Side-chain swaps in a nanobody against a DUF2185 domain-containing protein

The site on this gammaproteobacterial DUF2185 domain-containing protein poses a mixed chemical problem. Its strands display aliphatic side chains and a tryptophan, while the adjoining loops are rich in carboxylates. A binder must cover the nonpolar surface without leaving the acidic groups short of water or polar partners.

Target sequence: MHTHLYKKEDWPFDFSDDTLAVTTKYVMNGERPIVEVLHWDDGGWQFMCNSTNDSDDGMVICMGCIFEKFPWISRFKELKSGYLSFYEIESGEWVIQEIE

Starting nanobody sequence: EVQLVESGGGVVQPGGSLRLSCVASRIISRLLPMAWYRQTPGNQRDWLATIIGDDITKYADSVKGRFTVSRDNAKNTVYLQMNSLRPEDTALYYCRDRFNNYWGQGTLVTVSS

Modelled complex:
């Protein structure tokens, strides 16, 4: 468990900020935006750029680390397990759908 | 492109055991999550177990204590050890690569007395 720069009262979710999430090295190094957020039926989270399918580009880190870099993900606090949200270019909106 | 192949299904009596295998066609990073699901006819696929890294595991309540997920990264393989099998465990069993969101073809487990 490591220390985060944000204050604990600013943590927006109802689970521990050491909950593991999947993302890509491109998201975390700032090269690619997050365009899809998944809240899996096992409780896991994923924050994907959808620009790579190479597993060597994948990362497992804590949700707190992702929130520290991208605090705007607080918008997904109501995203229920079994659902995803993706950024739809045509509408400029995040669309929610069930994970197949 | 990753392809996943499940094997190890078969017919077993209640109380018996089976070990399912899921072999990936390309190297899957051992850090990334792999999951097992099952499906009965006319129903959605139900999540059973997830492994992250070598030993971080999660289980659905219906299988806790009876099923164990593990992986052997040298063989690029994920396993599901199923013990104390019941007739309600009869289903088509799938593995899933969560990073790339791919499914395997499934392997059938039948538990009948």
């Amino acid at each position: 468990m490591h220390t985060h720069l944000y204050k604990k009262e600013d943590w927006p979710f109802d689970f521990s900020d050491d909950t593991l999430a999947v993302t890509t090295k491109y998201v975390m190094n700032g090269e690619r935006p997050i365009v899809e957020v998944l809240h899996w039926d096992d409780g896991g989270w994923q924050f994907m750029c959808n620009s790579t399918n190479d597993s060597d580009d994948g990362m497992v880190i804590c949700m707190g680390c992702i929130f520290e870099k991208f605090p705007w993900i607080s918008r997904f606090k109501e995203l229920k397990s079994g659902y995803l949200s993706f950024y739809e270019i045509e509408s400029g909106e995040w669309v929610i759908q069930e994970i197949e | 492109e990753v392809q996943l192949v499940e094997s190890g299904g078969g017919v077993v009596q209640p109380g018996g055991s089976l070990r399912l295998s899921c072999v990936a066609s390309r190297i899957i990073s051992r850090l990334l999550p792999m999951a097992w699901y099952r499906q009965t006819p006319g129903n959605q696929r139900d999540w059973l177990a997830t492994i992250i890294g070598d030993d971080i595991t999660k289980y659905a309540d219906s299988v806790k204590g009876r099923f164990t997920v593990s992986r052997d990264n040298a063989k690029n393989t994920v396993y599901l050890q199923m013990n104390s099998l019941r007739p309600e465990d009869t289903a088509l069993y799938y593995c899933r690569d969560r990073f790339n969101n791919y499914w395997g073809q499934g392997t059938l487990v039948t538990v009948s007395s």

Numbering is sequential along each chain and follows no antibody scheme. All structures and outcomes here are computed, and none is measured in an assay. Each step is compared with the template, the best design up to that point, and its swaps are carried forward only if it ranks better.

Step 1. L31→W with T50→H gives a large predicted loss. In the template, L31 of CDR1 grazes target V60, and T50 of CDR2 hydrogen-bonds to target D42. Both replacements are bulkier and may crowd the interface, but the variant cannot be placed reliably, and neither swap can be singled out.

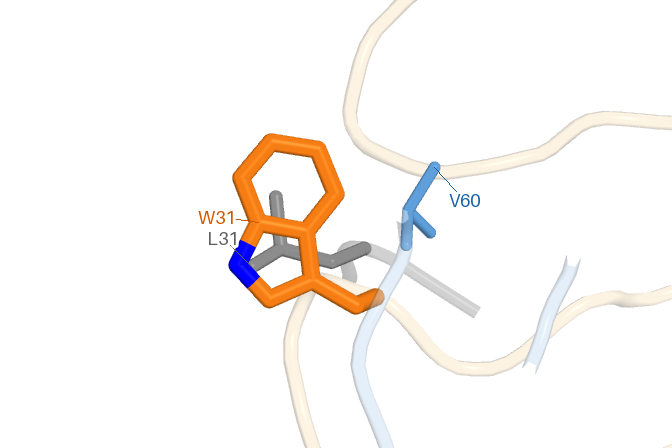
L31→W beside target V60, with the old side chain in gray, the new one in orange and the target in blue. Only one of the repeated predictions is pictured each time, with dashes for its possible hydrogen bonds; the text goes by what most predictions agree on, which may be fewer bonds.

Step 2. I28→T with R98→G ranks far worse. R98 in CDR3 lies against target W40, forms a salt bridge with target D42 and hydrogen-bonds to target Q46, whereas binder I28 only brushes target S55. The variant binds in a different modelled orientation, with T28 making no lasting contact and the G98 backbone bonding to target W94. Removal of the arginine is the likelier cause, though it is not isolated.

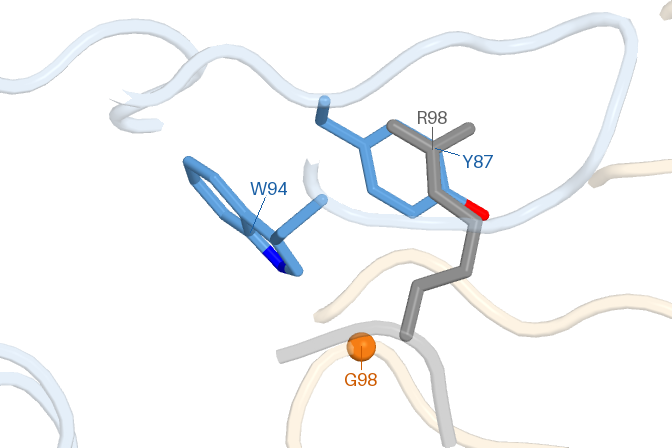
R98→G with target Y87 and W94, the old binder laid onto the new pose.

Step 3. S29→D is expected to reduce affinity sharply. Binder S29 rests on target S55 and bonds to it through the backbone, while the aspartate variant has no dependable placement. A new carboxylate close to target D54 and D56 is plausibly repelled.

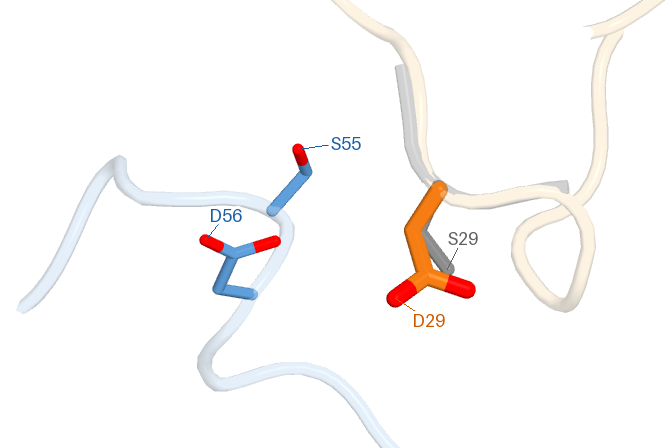
S29→D near target S55 and D56.

Step 4. Y102→R yields a predicted gain and enters the template. This CDR3 tyrosine makes only glancing contact with target N53, and the arginine finds no consistent partner. Binder R98 also loses its side-chain hydrogen bond to target Q46. The contacts do not explain the gain, although extra positive charge may suit an acidic target.

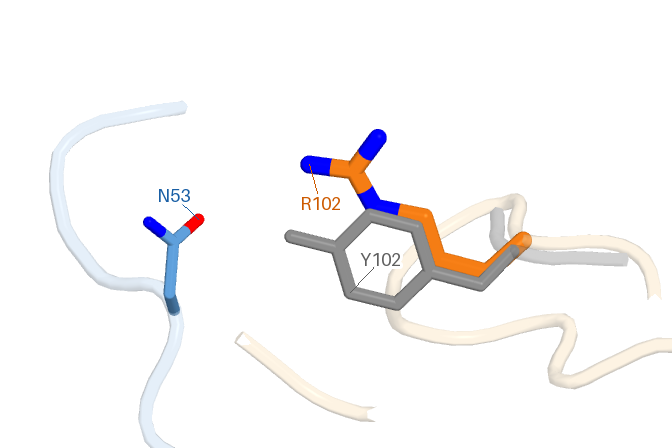
Y102→R near target N53.

Step 5. With K58→N and R98→G, predicted affinity is much lower. In CDR2, N58 preserves the lysine's hydrogen bond to the backbone of target D42. G98, however, gives up the arginine's hold on target W40 and D42 and merely skims target V22 and Q46. Binder S29 also leaves target S55, and new contacts elsewhere do not compensate. Suspicion again falls on the glycine, without proof.

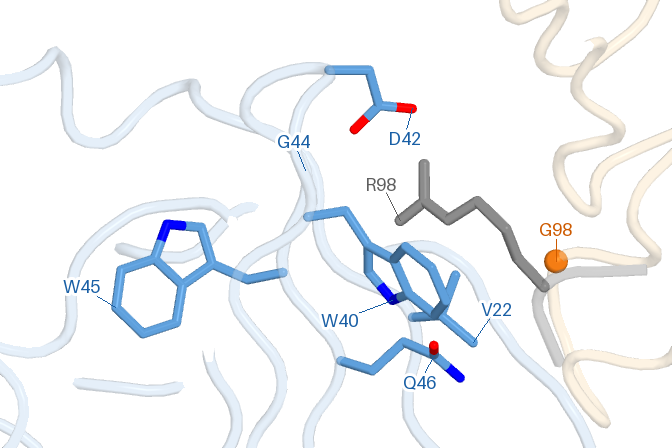
R98→G among target V22, W40, D42 and Q46.

Step 6. R98→L with F99→H ranks much worse. F99 in CDR3 occupies a largely nonpolar patch formed by target V22, T24, M48, S55 and G58. Histidine is more polar, and leucine cannot reproduce the salt bridge from binder R98 to target D42. Either change could explain why no convincing complex emerges.

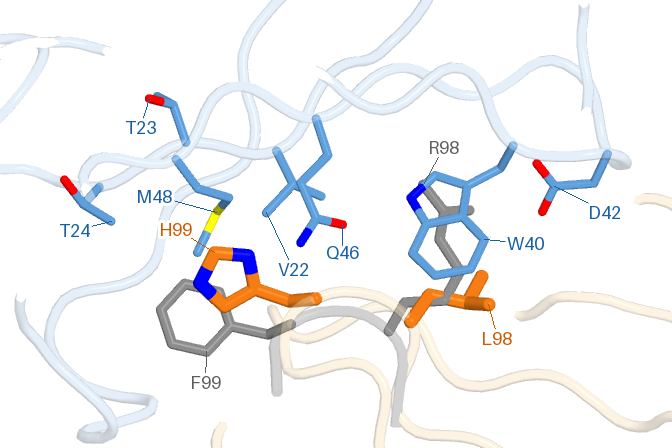
F99→H and R98→L laid onto the earlier design's pose, with target V22, T24, W40, D42 and M48.

Step 7. F99→Q produces a large predicted loss. A flexible amide replaces the ring that covers target V22 and M48, and the binder's position becomes uncertain. This single swap shows that the position matters in itself, probably because the phenyl ring buries nonpolar surface that glutamine complements poorly.

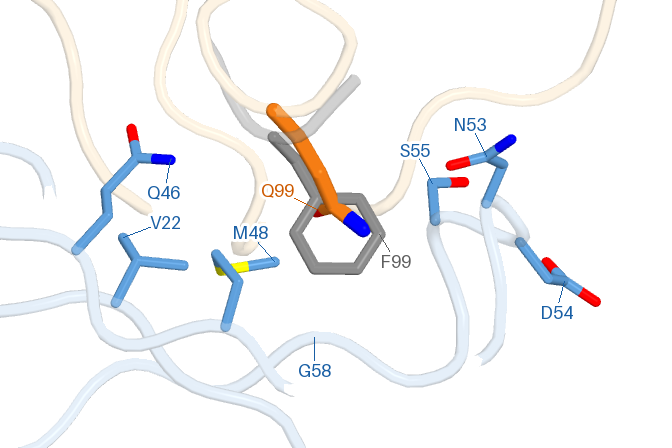
F99→Q with target V22, Q46, M48, S55 and G58.

Step 8. L32→R with R98→F is expected to reduce affinity greatly. Binder L32 lies along target S55, G58 and M59, where a long charged side chain may fit badly. Phenylalanine at binder position 98 could in principle meet target W40 but cannot pair with target D42. With no reliable structure for the variant, both explanations remain conjecture.

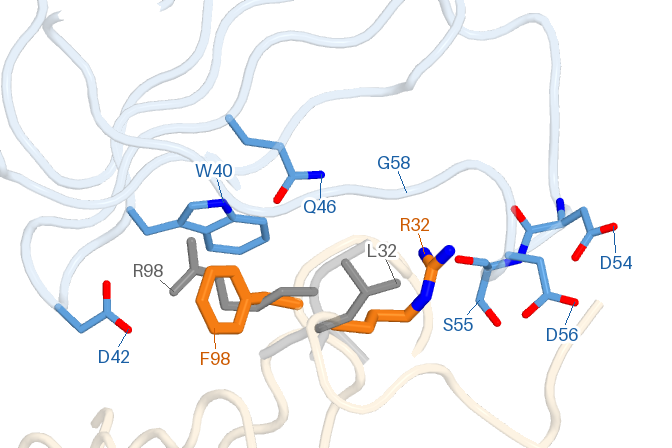
R98→F and L32→R laid onto the earlier design's pose, with target W40, D42, S55 and G58.

Step 9. P33→T with N101→Q ranks better, and both swaps join the template. T33 in CDR1 touches target V22, as the proline does. In CDR3, N101 rests on target W40, whereas the longer Q101 reaches target L38 and hydrogen-bonds to target E36. Binder R98 adds a salt bridge to target D41, while binder S29 and L32 withdraw from target S55. Glutamine's reach is a plausible source of the gain, but the swaps are not tested separately.

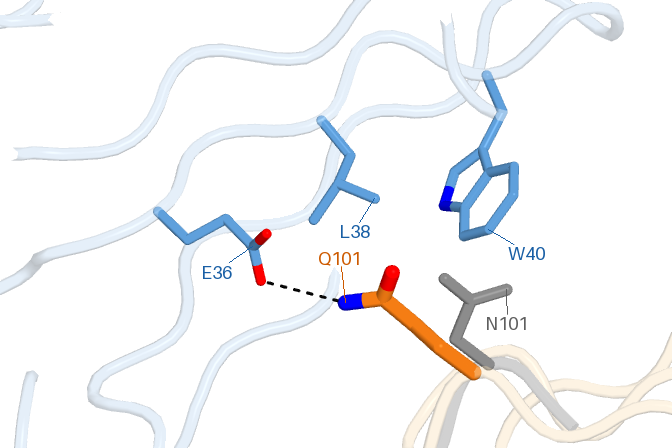
N101→Q with target E36, L38 and W40.

Step 10. After R96→W, predicted affinity is far lower. Either residue at this CDR3 position contacts target W40, but in the variant binder T33 leaves target V22 and binder N100 loses its bond to the backbone of target N53. The rigid indole may shift the binder enough to loosen these other contacts.

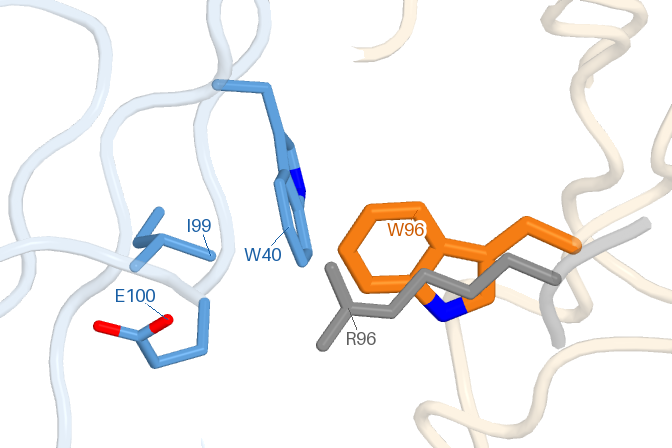
R96→W with target W40, I99 and E100.

Step 11. R98→L brings a large predicted loss. Leucine still meets target W40, but the salt bridges to target D41 and D42 and the backbone bond to target Q46 disappear. Binder Y37 also releases target D41, and binder T33 releases target V22. In this template, nonpolar contact alone seems unable to replace the link to the acidic loop.

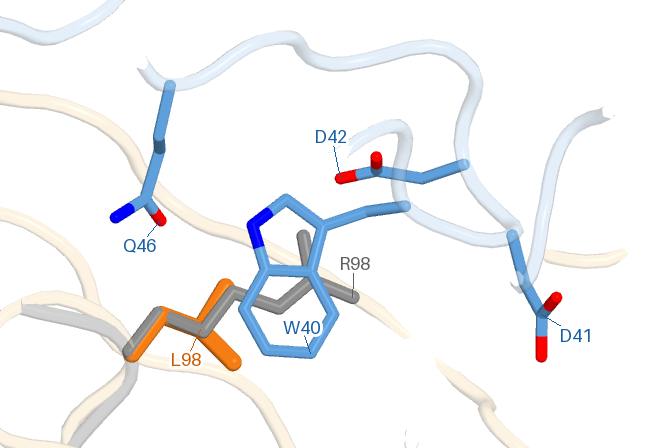
R98→L with target W40, D41, D42 and Q46.

Step 12. T33→E with R98→G ranks far worse. The swaps remove the cation paired with target D41 and D42 and put a carboxylate where binder T33 meets nonpolar target V22. Both seem ill-suited to the site, though the modelled complex is too uncertain to separate their effects.

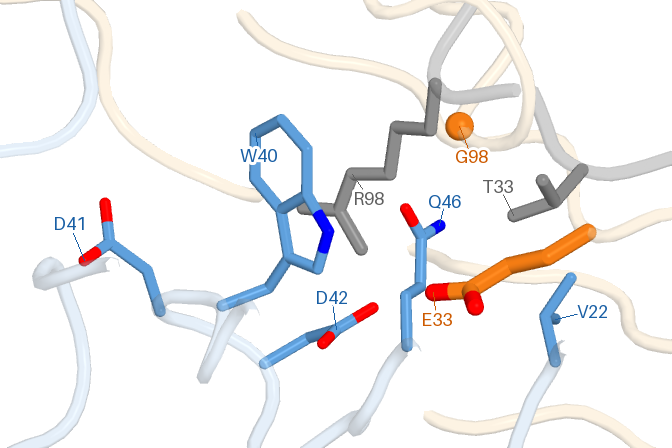
R98→G and T33→E with target V22, W40, D41 and D42.

Step 13. R98→K leaves predicted affinity about level, so the template keeps arginine. Lysine retains the contact with target W40, the salt bridge to target D42 and the backbone bond to target Q46, though not the bridge to target D41. A long cationic side chain appears sufficient here, even without arginine's guanidinium group.

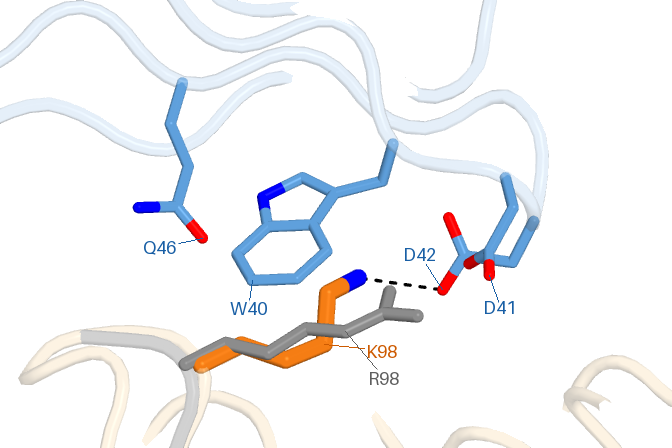
R98→K with target W40, D41, D42 and Q46.

Step 14. R98→I with F99→Y leads to a steep predicted loss. Isoleucine cannot form the arginine's salt bridges to target D41 and D42, and tyrosine brings a hydroxyl to the ring seated on target V22, T24 and M48. The variant lacks a trustworthy pose, and the pairing leaves open whether tyrosine alone would be tolerated.

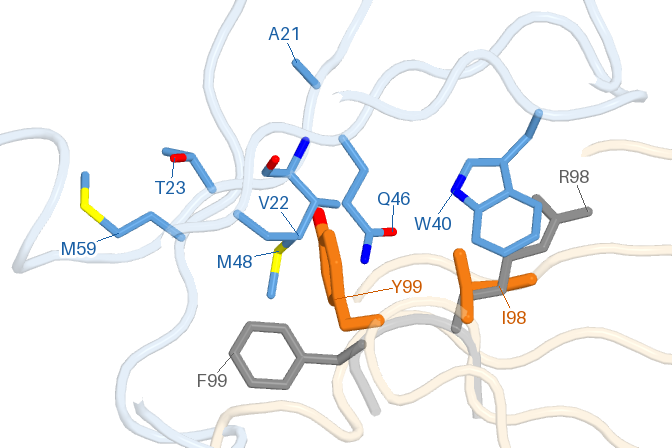
F99→Y and R98→I laid onto the earlier design's pose, with target V22, W40, Q46 and M48.

Step 15. R30→Y with F99→H is expected to reduce affinity substantially. R30 in CDR1 hydrogen-bonds to target S55 and G58, whereas Y30 only grazes target S55 and D56. Binder H99 stays against target M48 and S55 but loses the rest of the phenylalanine's patch, including target V22 and T24. Lost hydrogen bonds and poorer burial may both contribute.

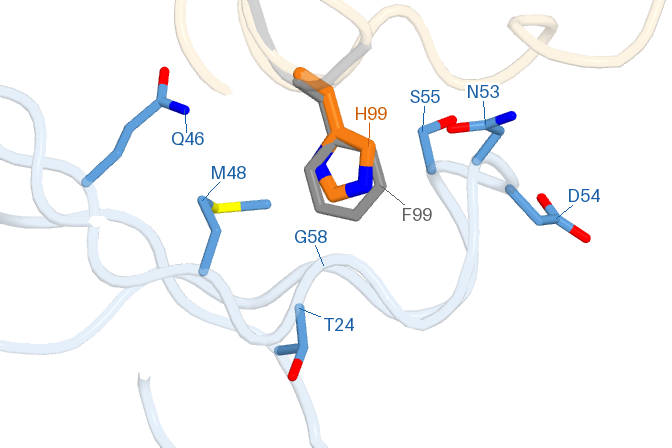
F99→H with target T24, Q46, M48, S55 and G58.

Step 16. With T33→Y and R98→L, predicted affinity is higher, and the pair enters the template. Binder Y33 keeps the threonine's contact with target V22, extends to target W40 and hydrogen-bonds to target D42. L98 forfeits the salt bridges but retains target W40 and the backbone bond to target Q46, while binder I52 gains target L20 and V22. Because R98→L alone is a large predicted loss on the same template in step 11, the tyrosine accounts for the reversal. Its hydroxyl probably takes over as a partner for the acidic loop while its ring adds burial.

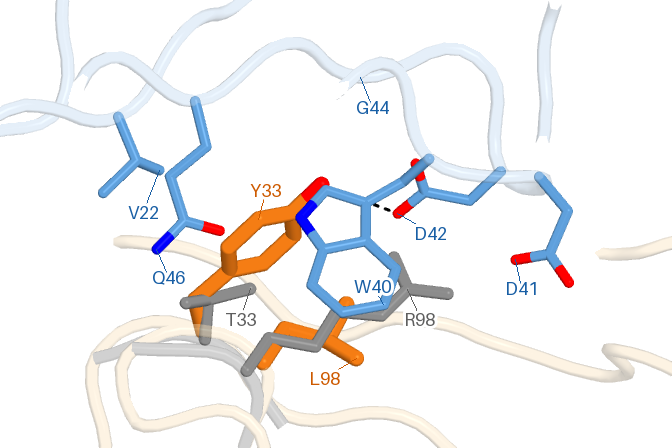
R98→L and T33→Y with target V22, W40, D41, D42 and Q46.

Step 17. Y33→H with F99→H ranks much worse. Binder H33 still touches target V22 and W40 and bonds to target D42. Binder H99 keeps target V22, M48 and S55 but no longer reaches target T24, D54 or G58, and the salt bridge from binder K58 to target D42 disappears. The smaller, more polar rings probably cover the surface less well, though their separate costs are unknown.

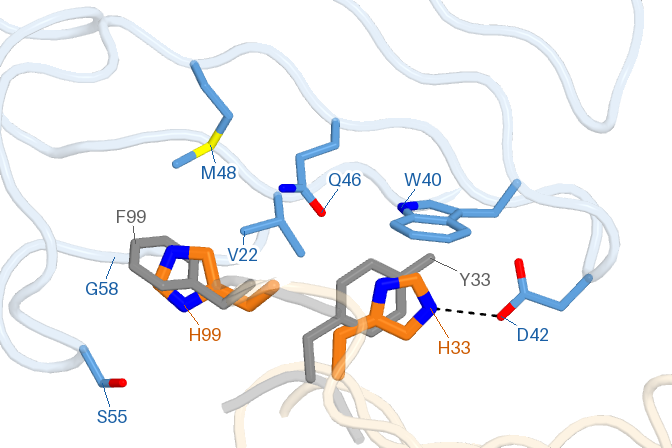
F99→H and Y33→H with target V22, W40, D42, M48 and G58.

Step 18. R26→F makes little difference to the ranking and is not retained. Neither side chain at this CDR1 position engages the target consistently, which fits the indifference to so large a chemical change. A new hydrogen bond from binder S29 to target D54 brings no evident benefit.

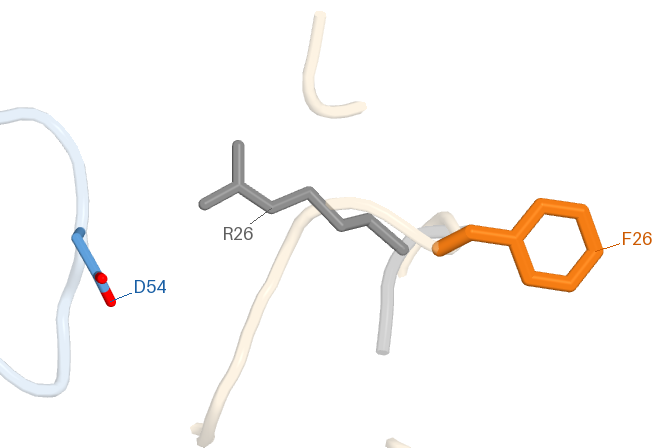
R26→F with target D54.

Step 19. R96→Q with L98→N leaves predicted affinity essentially unchanged, and the template stands. Both amides lie against target W40, as their predecessors do, and N98 preserves the backbone bond to target Q46. Elsewhere, binder K58 loses its salt bridge to target D42 and binder W103 gains contact with target E100. With binder Y33 present, position 98 apparently needs neither a charge nor a strongly nonpolar side chain.

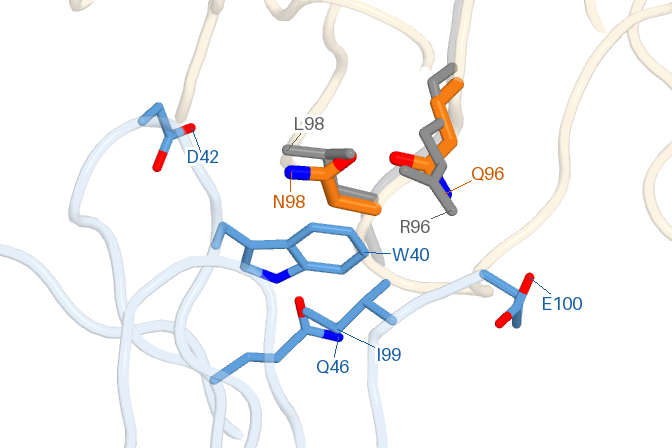
L98→N and R96→Q with target W40, D42, Q46 and E100.

The best design overall is the template from step 16, which carries P33→Y (by way of threonine), R98→L, N101→Q and Y102→R. It ranks far better than the starting nanobody, and its interface is predicted with confidence.

Final sequence: EVQLVESGGGVVQPGGSLRLSCVASRIISRLLYMAWYRQTPGNQRDWLATIIGDDITKYADSVKGRFTVSRDNAKNTVYLQMNSLRPEDTALYYCRDLFNQRWGQGTLVTVSS

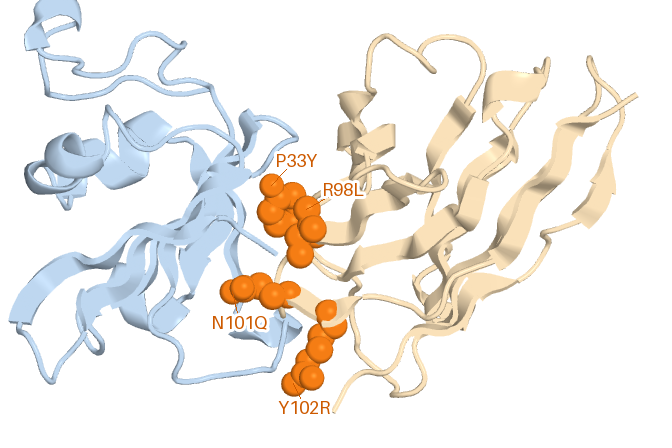
The whole final complex, with the target in pale blue, the binder in pale orange and the side chains that differ from the start as orange spheres.

The predictions favor a binder that covers the target's nonpolar strands while supplying polar partners to its acidic loop. Phenylalanine is preferred at binder position 99, over target V22, T24 and M48. Every variant that replaces it ranks far worse, although only glutamine is tested alone. Target W40 and D42 call for nonpolar contact combined with a hydrogen-bond donor. Arginine or lysine at binder position 98 can provide this, as can tyrosine at position 33, which allows a neutral residue at 98.

Around this core, the favored design holds target D41 and D42 with binder Y37, T50 and K58, and covers target L20, V22 and V60 with binder I52. Binder Q101 reaches target E36 and L38, and binder R102 is favored without a steady contact. The predictions argue against aspartate at binder position 29, tryptophan at 96, a polar replacement at 99, and removal of the positive charge at 98 unless another residue, such as Y33, takes over its link to target D42.